# An antibody Fv against a Kribbella LytR protein

The target is the LytR cell envelope-related transcriptional attenuator from Kribbella, possibly a single domain of it: MPSSAPASEPTPTTAPSTGASIPPSERPAVEMYNNTSRKGLAEDVSIRARQAGWTVAGADNWHGKIVGSTVYYPPGMQSEAAQLAKDIAISRTKDALANMKKDRLTVILTTDYAG

The starting Fv is: VH: QVQLVQSGAEVKKPGSSVKVSCKASGGTFREYVISWVRQAPGQGLEWMGWINVYEDYTNYAQKFQGRVIITADESSNTAYMELNSLKSEDTAVYYCAKDRDDFTGSGSGSSEDVLDIWGQGTMVTVSS VL: DIVLTQTPLSLPVSLGDQASISCRSSQSLLNDDGETFLHWYLQKPGQSPKLLIYKVSDRASGVPDRFSGSGSGTDFTLKISRVEAEDLGVYFCSQEGLDKPITFGAGTKLELK

Co-folded model of the target and the binder:
């Protein structure tokens, strides 16, 4: 297994070490949504999330009027959302919408997604 | 149950402005997408723009760009549409409508993107 | 902007008739995930529009099964199997969800002969 829960941070970098690794067993599940015309985007980003140690419980399409790709988090999961956002190259995190499941993170990908 | 209640009818002179309010109840206003649609007497429906309240993110129809300002106030659960430089052609009933953009979660496979709840309309008459 | 052309603009009927209203789009409304955000609204005299059919064929809550929607791509149809007095009014088709402005057809007035 890679050092995705790394005990080895041999030299500090400019990247902060806080929130660097939440153990995979403590992470909530992830739901991934494609709000773009790019076919297969939610599936591709799900692969990236799984490679970083996240469990992706589902991937689907959703079309809506949001400004950019976002990781949504229920109360108490802001640190987990920040780590997932970093792992899949998303800069935005926001409080979960009312109909999002309260036991997991929800990702909506928009046309701004580059990475 | 979601309801949208609009401000009362207005009579305006050419060159002035109008600001119509749309008060929401029965849901989570900060998550709404509100469109404004107008209808001149005896005519069809014309979309003016929308606001995503949570994003504070607006999109305006090109015809109204530069004359319309759509805003929202989360503390009062109220959306507003302001139309400036009024002309007689702006005489119409102005509607607010909530987009059915409810997130339904995995397994549904779709968003709805439809205007499902409409306000009662606000008549704006522009005459000299 | 996507133009929606409704025909006919006026549809005189007798109660109990079948009615059919067409909506044609200037470009395909089929998005990459197979969804089509083509909707139908009914506006009764003196009232605001009410959602009737969404995403081509799905009836809104409380809409009787005598209303049906069909079509794909650029051609869409609303049918009423047996017109009742409460069905009279102006029917609008509408589209949204293609990252373009929301647009409406000009309307079809369903009225008694």

Binder residues carry VH or VL and are numbered sequentially along each chain; residues without a prefix belong to the target. All structures and outcomes here are computed, and none has been checked by experiment.

The site centres on the target loop from W62 to V67. In the starting model, K65 lies against VH V33 and VH W50 and forms salt bridges with VH D99, VH D113 and VL E96. On one side, H63 meets CDR-L1 and CDR-H3. On the other, CDR-H2 covers I66 and V67 and reaches the stretch from R92 to L97. Each step is compared with the baseline, meaning the best design so far.

## CDR-H3 and the surface around W62

The first step combines VH F103H, VH E112S and VL D32G, and predicted affinity increases over the starting design. VH F103 only grazes W62, whereas the histidine settles against both W62 and N99, and nearby VH G105 gains a backbone hydrogen bond with N99. A small polar ring plausibly suits a spot between an indole and an amide.

VH 112 has no stable contact before or after, VL G32 gives up the packing on S37, and VH S111 stops packing on H63. The histidine is the most visible gain, though its contribution is not isolated. All three mutations enter the baseline.

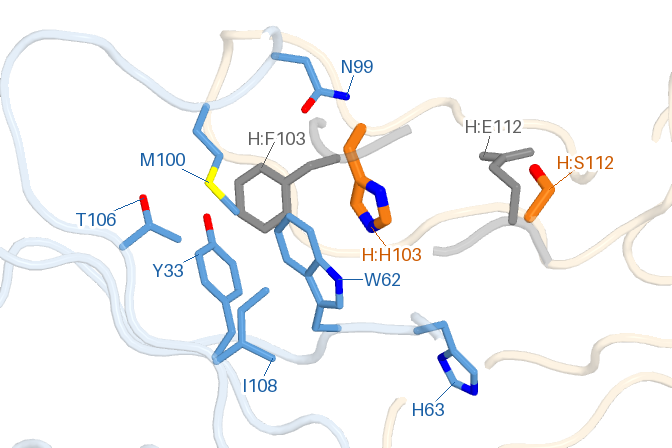
VH F103H and VH E112S are shown with W62, H63 and N99, with old side chains gray, new ones orange and target residues blue. Throughout, dashed lines are the polar contacts of just the one model drawn; a bond that most other predictions lack is treated as absent in the text.

Taken together, VH E31R, VH T104V and VH G107F appear to disfavor binding in the model. The hydrophobic additions do find partners: VH V104 lies on W62 and L97, and VH F107 on Y33, W62 and N99, replacing the glycine's backbone bond to Y33. But the pose shifts. VH R31 loses the glutamate's hold on L97 and A98, and VH Y54 lets go of K94, D95 and L97. The new packing probably fails to repay the loss of that flank, and the baseline stays.

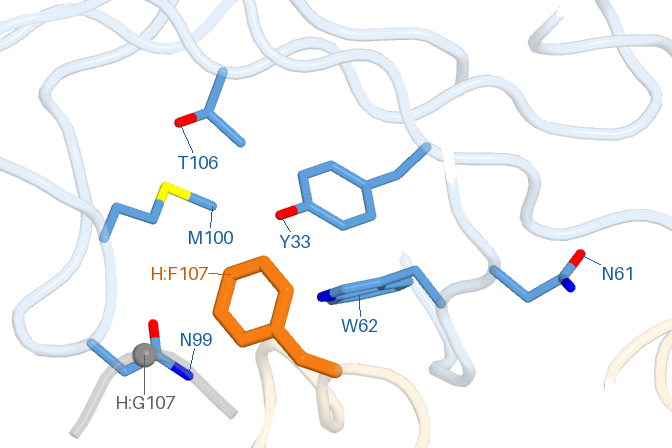
VH G107F is shown near Y33, W62 and N99, with the old binder laid onto the new pose.

After VH H103V and VH S108F, predicted affinity stands far below the baseline. The variant has no reliable pose, so only the old contacts can guide us. Valine may be too short to span W62 and N99 as histidine does, and phenylalanine may crowd a position where serine just brushes Y33. Neither is kept.

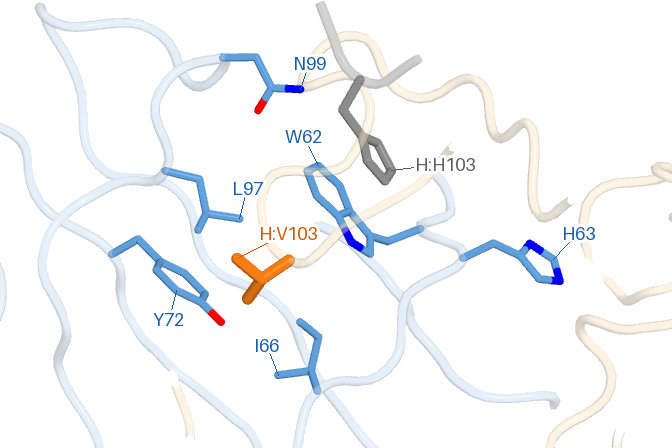
VH H103V is laid onto the baseline pose near W62, L97 and N99.

## Around K65, V67 and R92

With VH E55M, VH G105S and VH S111Q, modelled affinity decreases sharply, and the complex cannot be placed with confidence. In the baseline, VH E55 rests on I66 and V67, hydrogen-bonds to Y72 and pairs with R92. Methionine could supply the packing but not the carboxylate's polar interactions. The other mutations may disturb the bonds from VH G105 and VH S111 to the backbones of N99 and H63, respectively. The set is dropped.

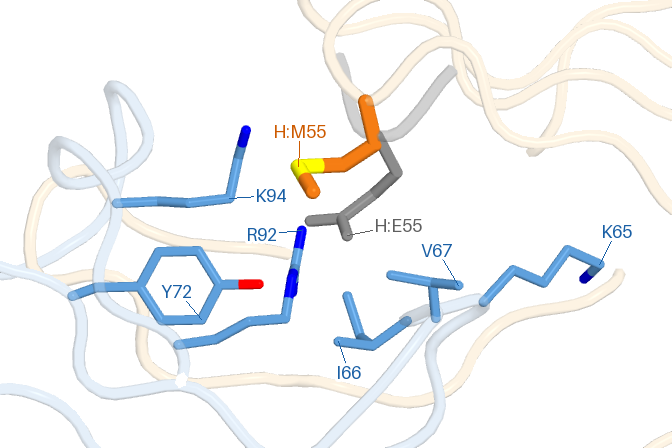
VH E55M is overlaid on the baseline pose beside I66, V67, Y72 and R92.

As a pair, VH D99G and VH H103F are predicted to disfavor binding. The restored phenylalanine now packs broadly, on Y33, W62, N99, M100 and I108, and VH S111 and VH S112 gain contacts with H63. However, the glycine removes a salt bridge to K65, VH Y57 slips off that lysine, and the bond from VH G105 to N99 disappears. Wider packing seems a poor exchange for these interactions, so the baseline is unchanged.

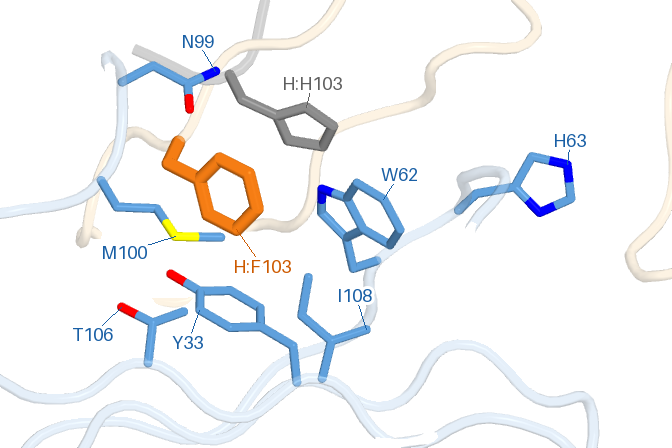
VH H103F is shown among Y33, W62, N99, M100 and I108.

Expected affinity after VH E55N and VH G107F lies far below the baseline. No dependable pose emerges, and both are discarded. Asparagine is neutral and shorter than glutamate, so it cannot form the R92 salt bridge and may not reach Y72. This fits a need for the acid at VH 55, although VH G107F also belongs to an earlier unfavorable set and may share the blame.

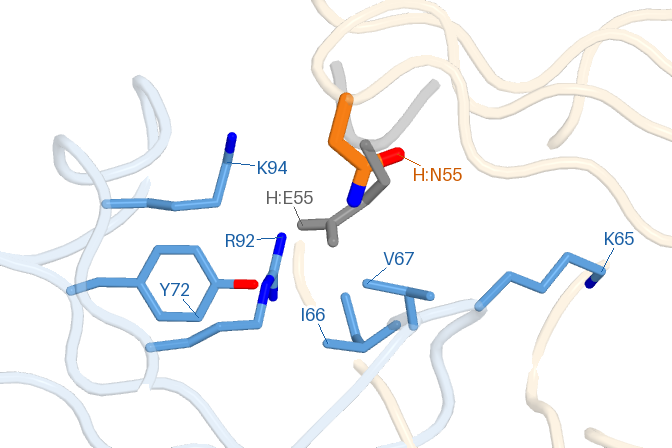
VH E55N is placed on the baseline pose near V67, Y72 and R92.

Following VH Y54E and VH Y57L, predicted affinity decreases. VH E54 keeps L97 and finds backbone-mediated bonds with K94 and A98, but loses the ring's packing on K94 and its bond to the D95 backbone. VH L57 retains I66 and V67 while exchanging K65 for R92. VH W50 and VH E55 gain contacts, whereas VH E31 leaves L97 and VH G105 leaves N99. The exchange is mixed, but rings may cover the lysines' aliphatic stems better than these replacements. Both tyrosines stay in the baseline.

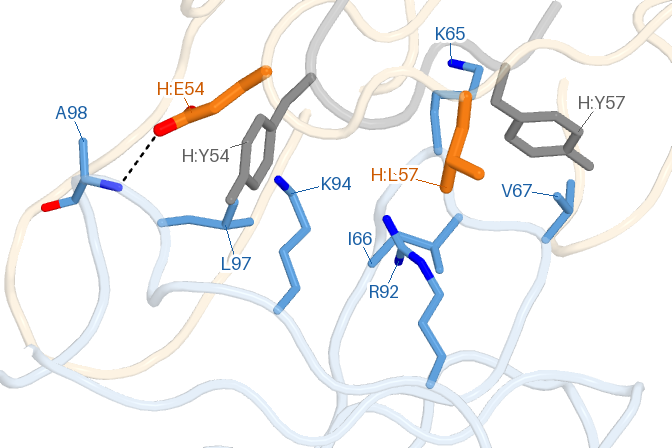
VH Y54E and VH Y57L are shown with K65, V67, R92, K94 and L97.

Together, VH D99P and VH S106E appear strongly unfavorable for modelled binding. There is no trustworthy pose, and neither is retained. Proline removes an acidic partner of K65, as glycine did, and may also distort the base of CDR-H3. Glutamate near K101 looks attractive on charge alone, but the existing bond between VH S106 and K101 involves backbone, so a salt bridge is not assured.

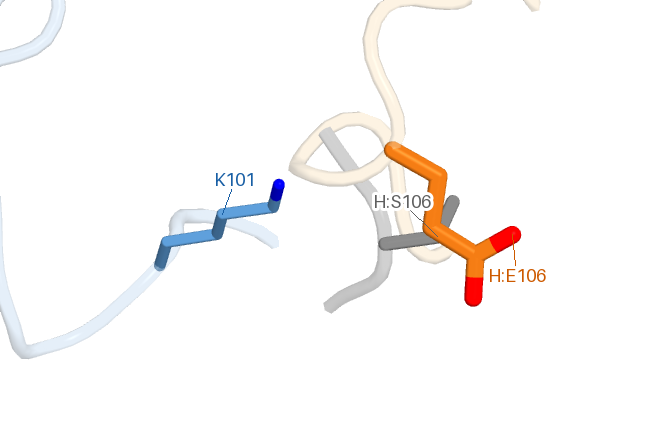
VH S106E is shown beside K101.

## The flanks at D95 and H63

With VH E31K, VH S110K and VL D33E, computed affinity stands far below the baseline. The pose is again unresolved, and the set is dropped. In the baseline, VH E31 lies on L97 and A98 and bonds to the A98 backbone, VH S110 skims N61 and H63, and VL D33 rests on N61. As with arginine earlier, a base at VH 31 may be unable to replace the glutamate. Added lysines could also be unwelcome at a site already bearing K65, R92 and K94.

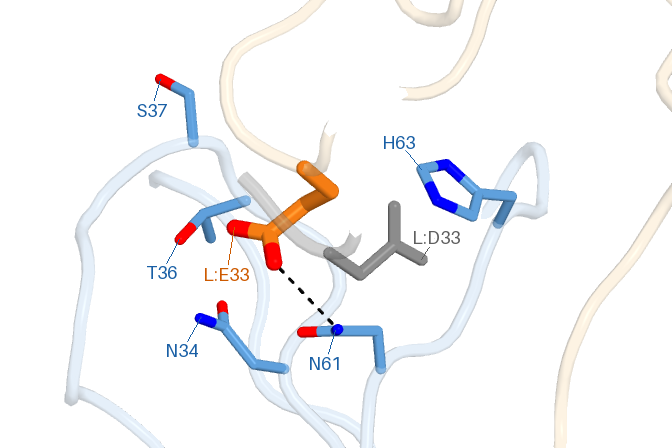
VL D33E is shown near T36, S37, N61 and H63.

On introducing VH W50F and VH Y54H, predicted affinity increases. The smaller VH F50 still packs against K65. VH H54 preserves the tyrosine's contacts with K94, L97 and the D95 backbone, and now packs on D95 as well. VH R30 also gains a salt bridge to D95, perhaps because the shorter ring allows a closer approach. These gains apparently outweigh the lost bond from VH G105 to N99, and both mutations join the baseline.

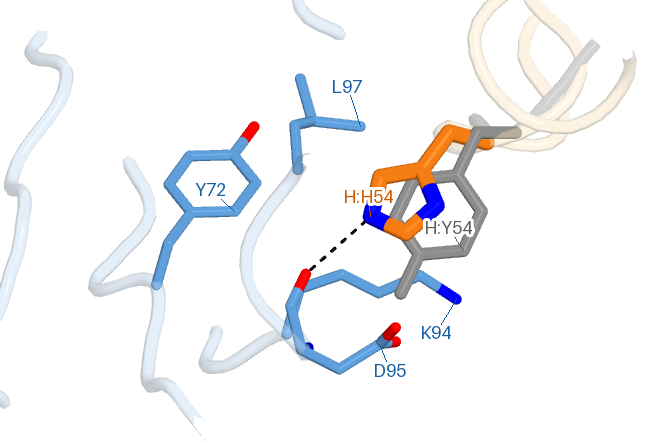
VH Y54H is shown with Y72, K94, D95 and L97.

As a set, VH F50D, VH H54D and VL N31Y are predicted to disfavor binding heavily. The model settles on no convincing pose, and the baseline holds. Aspartates near K65 and K94 might seem complementary, but they replace rings that pack against those lysines, and a short carboxylate probably cannot do that job. VL N31 makes only glancing contact with H63, so the tyrosine's role is unclear.

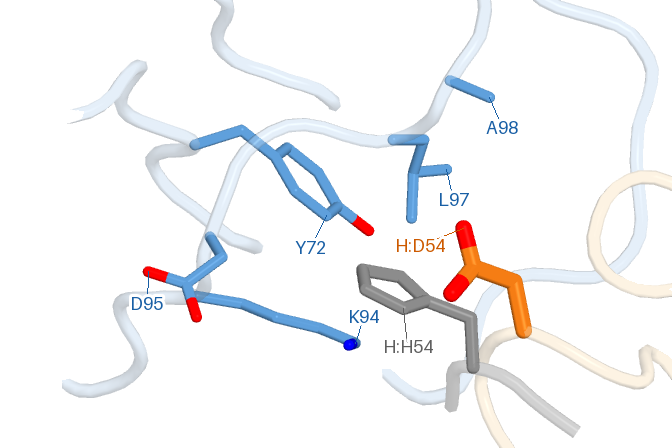
VH H54D is shown near K94, D95, L97 and A98.

Modelled affinity after VH H54Y and VH G105Y falls below the baseline. VH Y105 gains packing on N99 and M100, but the restored VH Y54 does not pack on D95, and the VH R30 salt bridge disappears. Since VH F50 is still present, that bridge seems to depend on histidine at VH 54. Replacing a loop glycine may carry its own cost, and neither mutation is kept.

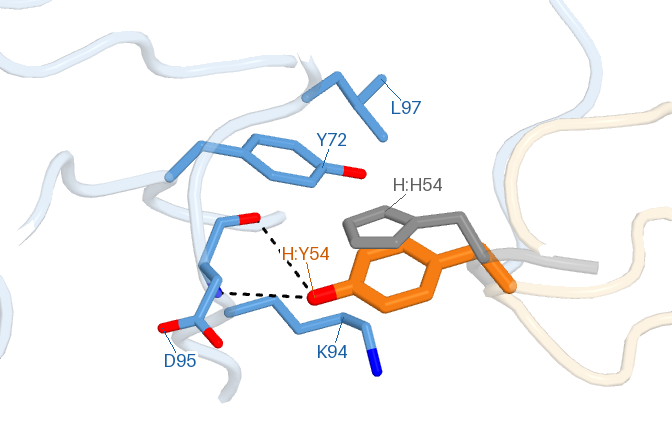
VH H54Y is shown against K94, D95 and L97.

With VH R30K and VL D33P, expected affinity decreases. Lysine keeps the charge but makes no lasting contact with D95, suggesting that arginine's reach and forked guanidinium matter. VL P33 packs on N61, which the aspartate only grazes in this baseline, and VH G105 recovers its bond with N99. The lost bridge is a likely cause, though proline could also strain CDR-L1. Both are set aside.

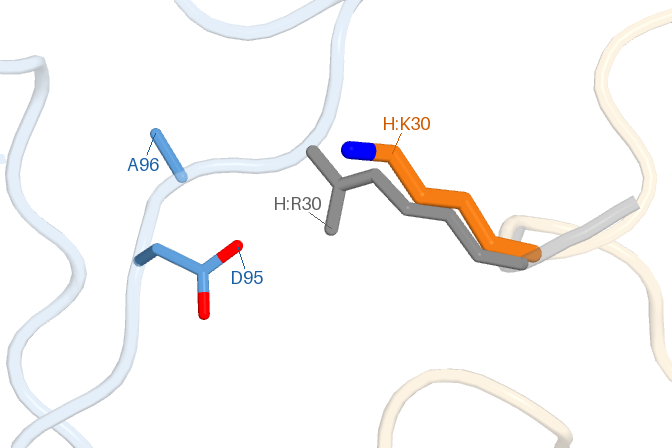
VH R30K is shown next to D95 and A96.

In combination, VH G107M, VL N31D and VL F37W appear to favor binding in the prediction. VH M107 keeps the backbone bond to Y33 and adds packing on Y33 and target E31. Its flexible chain may fit where the rigid phenylalanine tried earlier fits less easily.

VL W37 keeps the packing on H63 and adds a hydrogen bond, which an indole can offer and a phenyl ring cannot. VL L98 also gains a backbone bond to H63. VL D31 remains at the fringe of H63, so its contacts explain little. All three are carried forward, with no way to divide the credit.

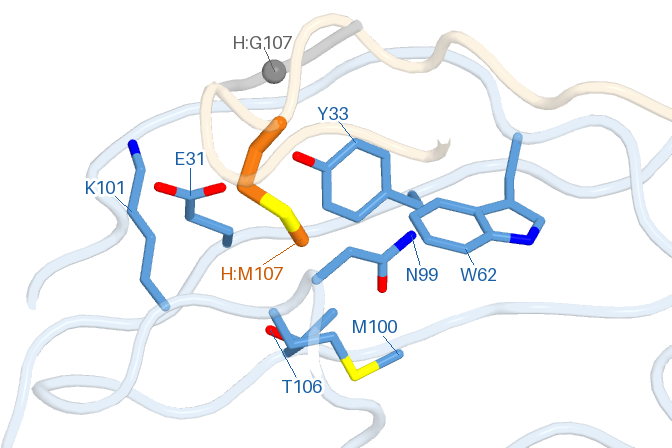
VH G107M is shown with target residues E31, Y33, W62 and N99.

## The whole interface

The best design of the run is: VH: QVQLVQSGAEVKKPGSSVKVSCKASGGTFREYVISWVRQAPGQGLEWMGFINVHEDYTNYAQKFQGRVIITADESSNTAYMELNSLKSEDTAVYYCAKDRDDHTGSMSGSSSDVLDIWGQGTMVTVSS VL: DIVLTQTPLSLPVSLGDQASISCRSSQSLLDGDGETWLHWYLQKPGQSPKLLIYKVSDRASGVPDRFSGSGSGTDFTLKISRVEAEDLGVYFCSQEGLDKPITFGAGTKLELK

It carries VH W50F, VH Y54H, VH F103H, VH G107M and VH E112S, with VL N31D, VL D32G and VL F37W. It is predicted to bind far better than the starting Fv, and its interface is modelled with confidence.

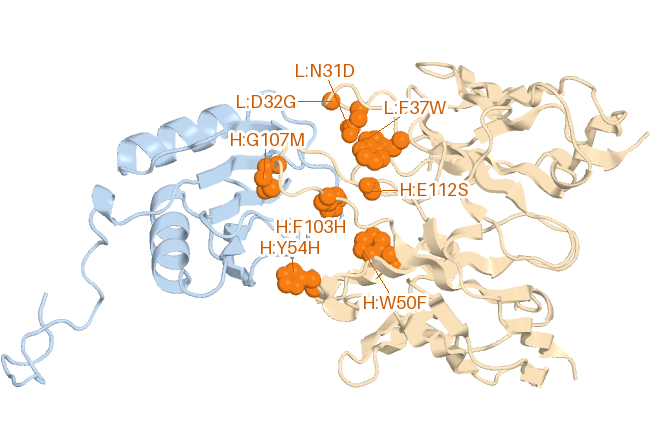
The final complex is shown with the target pale blue, the binder pale orange and side chains that differ from the start as orange spheres.

Because the mutations come in groups, preferences at single positions are inferences. At the centre, the predictions favor enclosing K65 with acids at VH 99, VH 113 and VL 96 and rings at VH 50 and VH 57, while glutamate at VH 55 engages Y72 and R92. Along K94 to A98, they favor arginine at VH 30, glutamate at VH 31 and histidine at VH 54. Elsewhere they favor side chains that both pack and hydrogen-bond, namely histidine at VH 103 by W62 and N99 and tryptophan at VL 37 by H63, along with a flexible methionine at VH 107 over Y33.

The predictions argue against removing the acids at VH 55 or VH 99, placing a base at VH 31, or swapping the CDR-H2 rings for acids merely because lysines are near. Extra aromatic bulk in CDR-H3 can add contacts, but it accompanies no predicted improvement here. The favored designs add packing while leaving the existing salt bridges intact.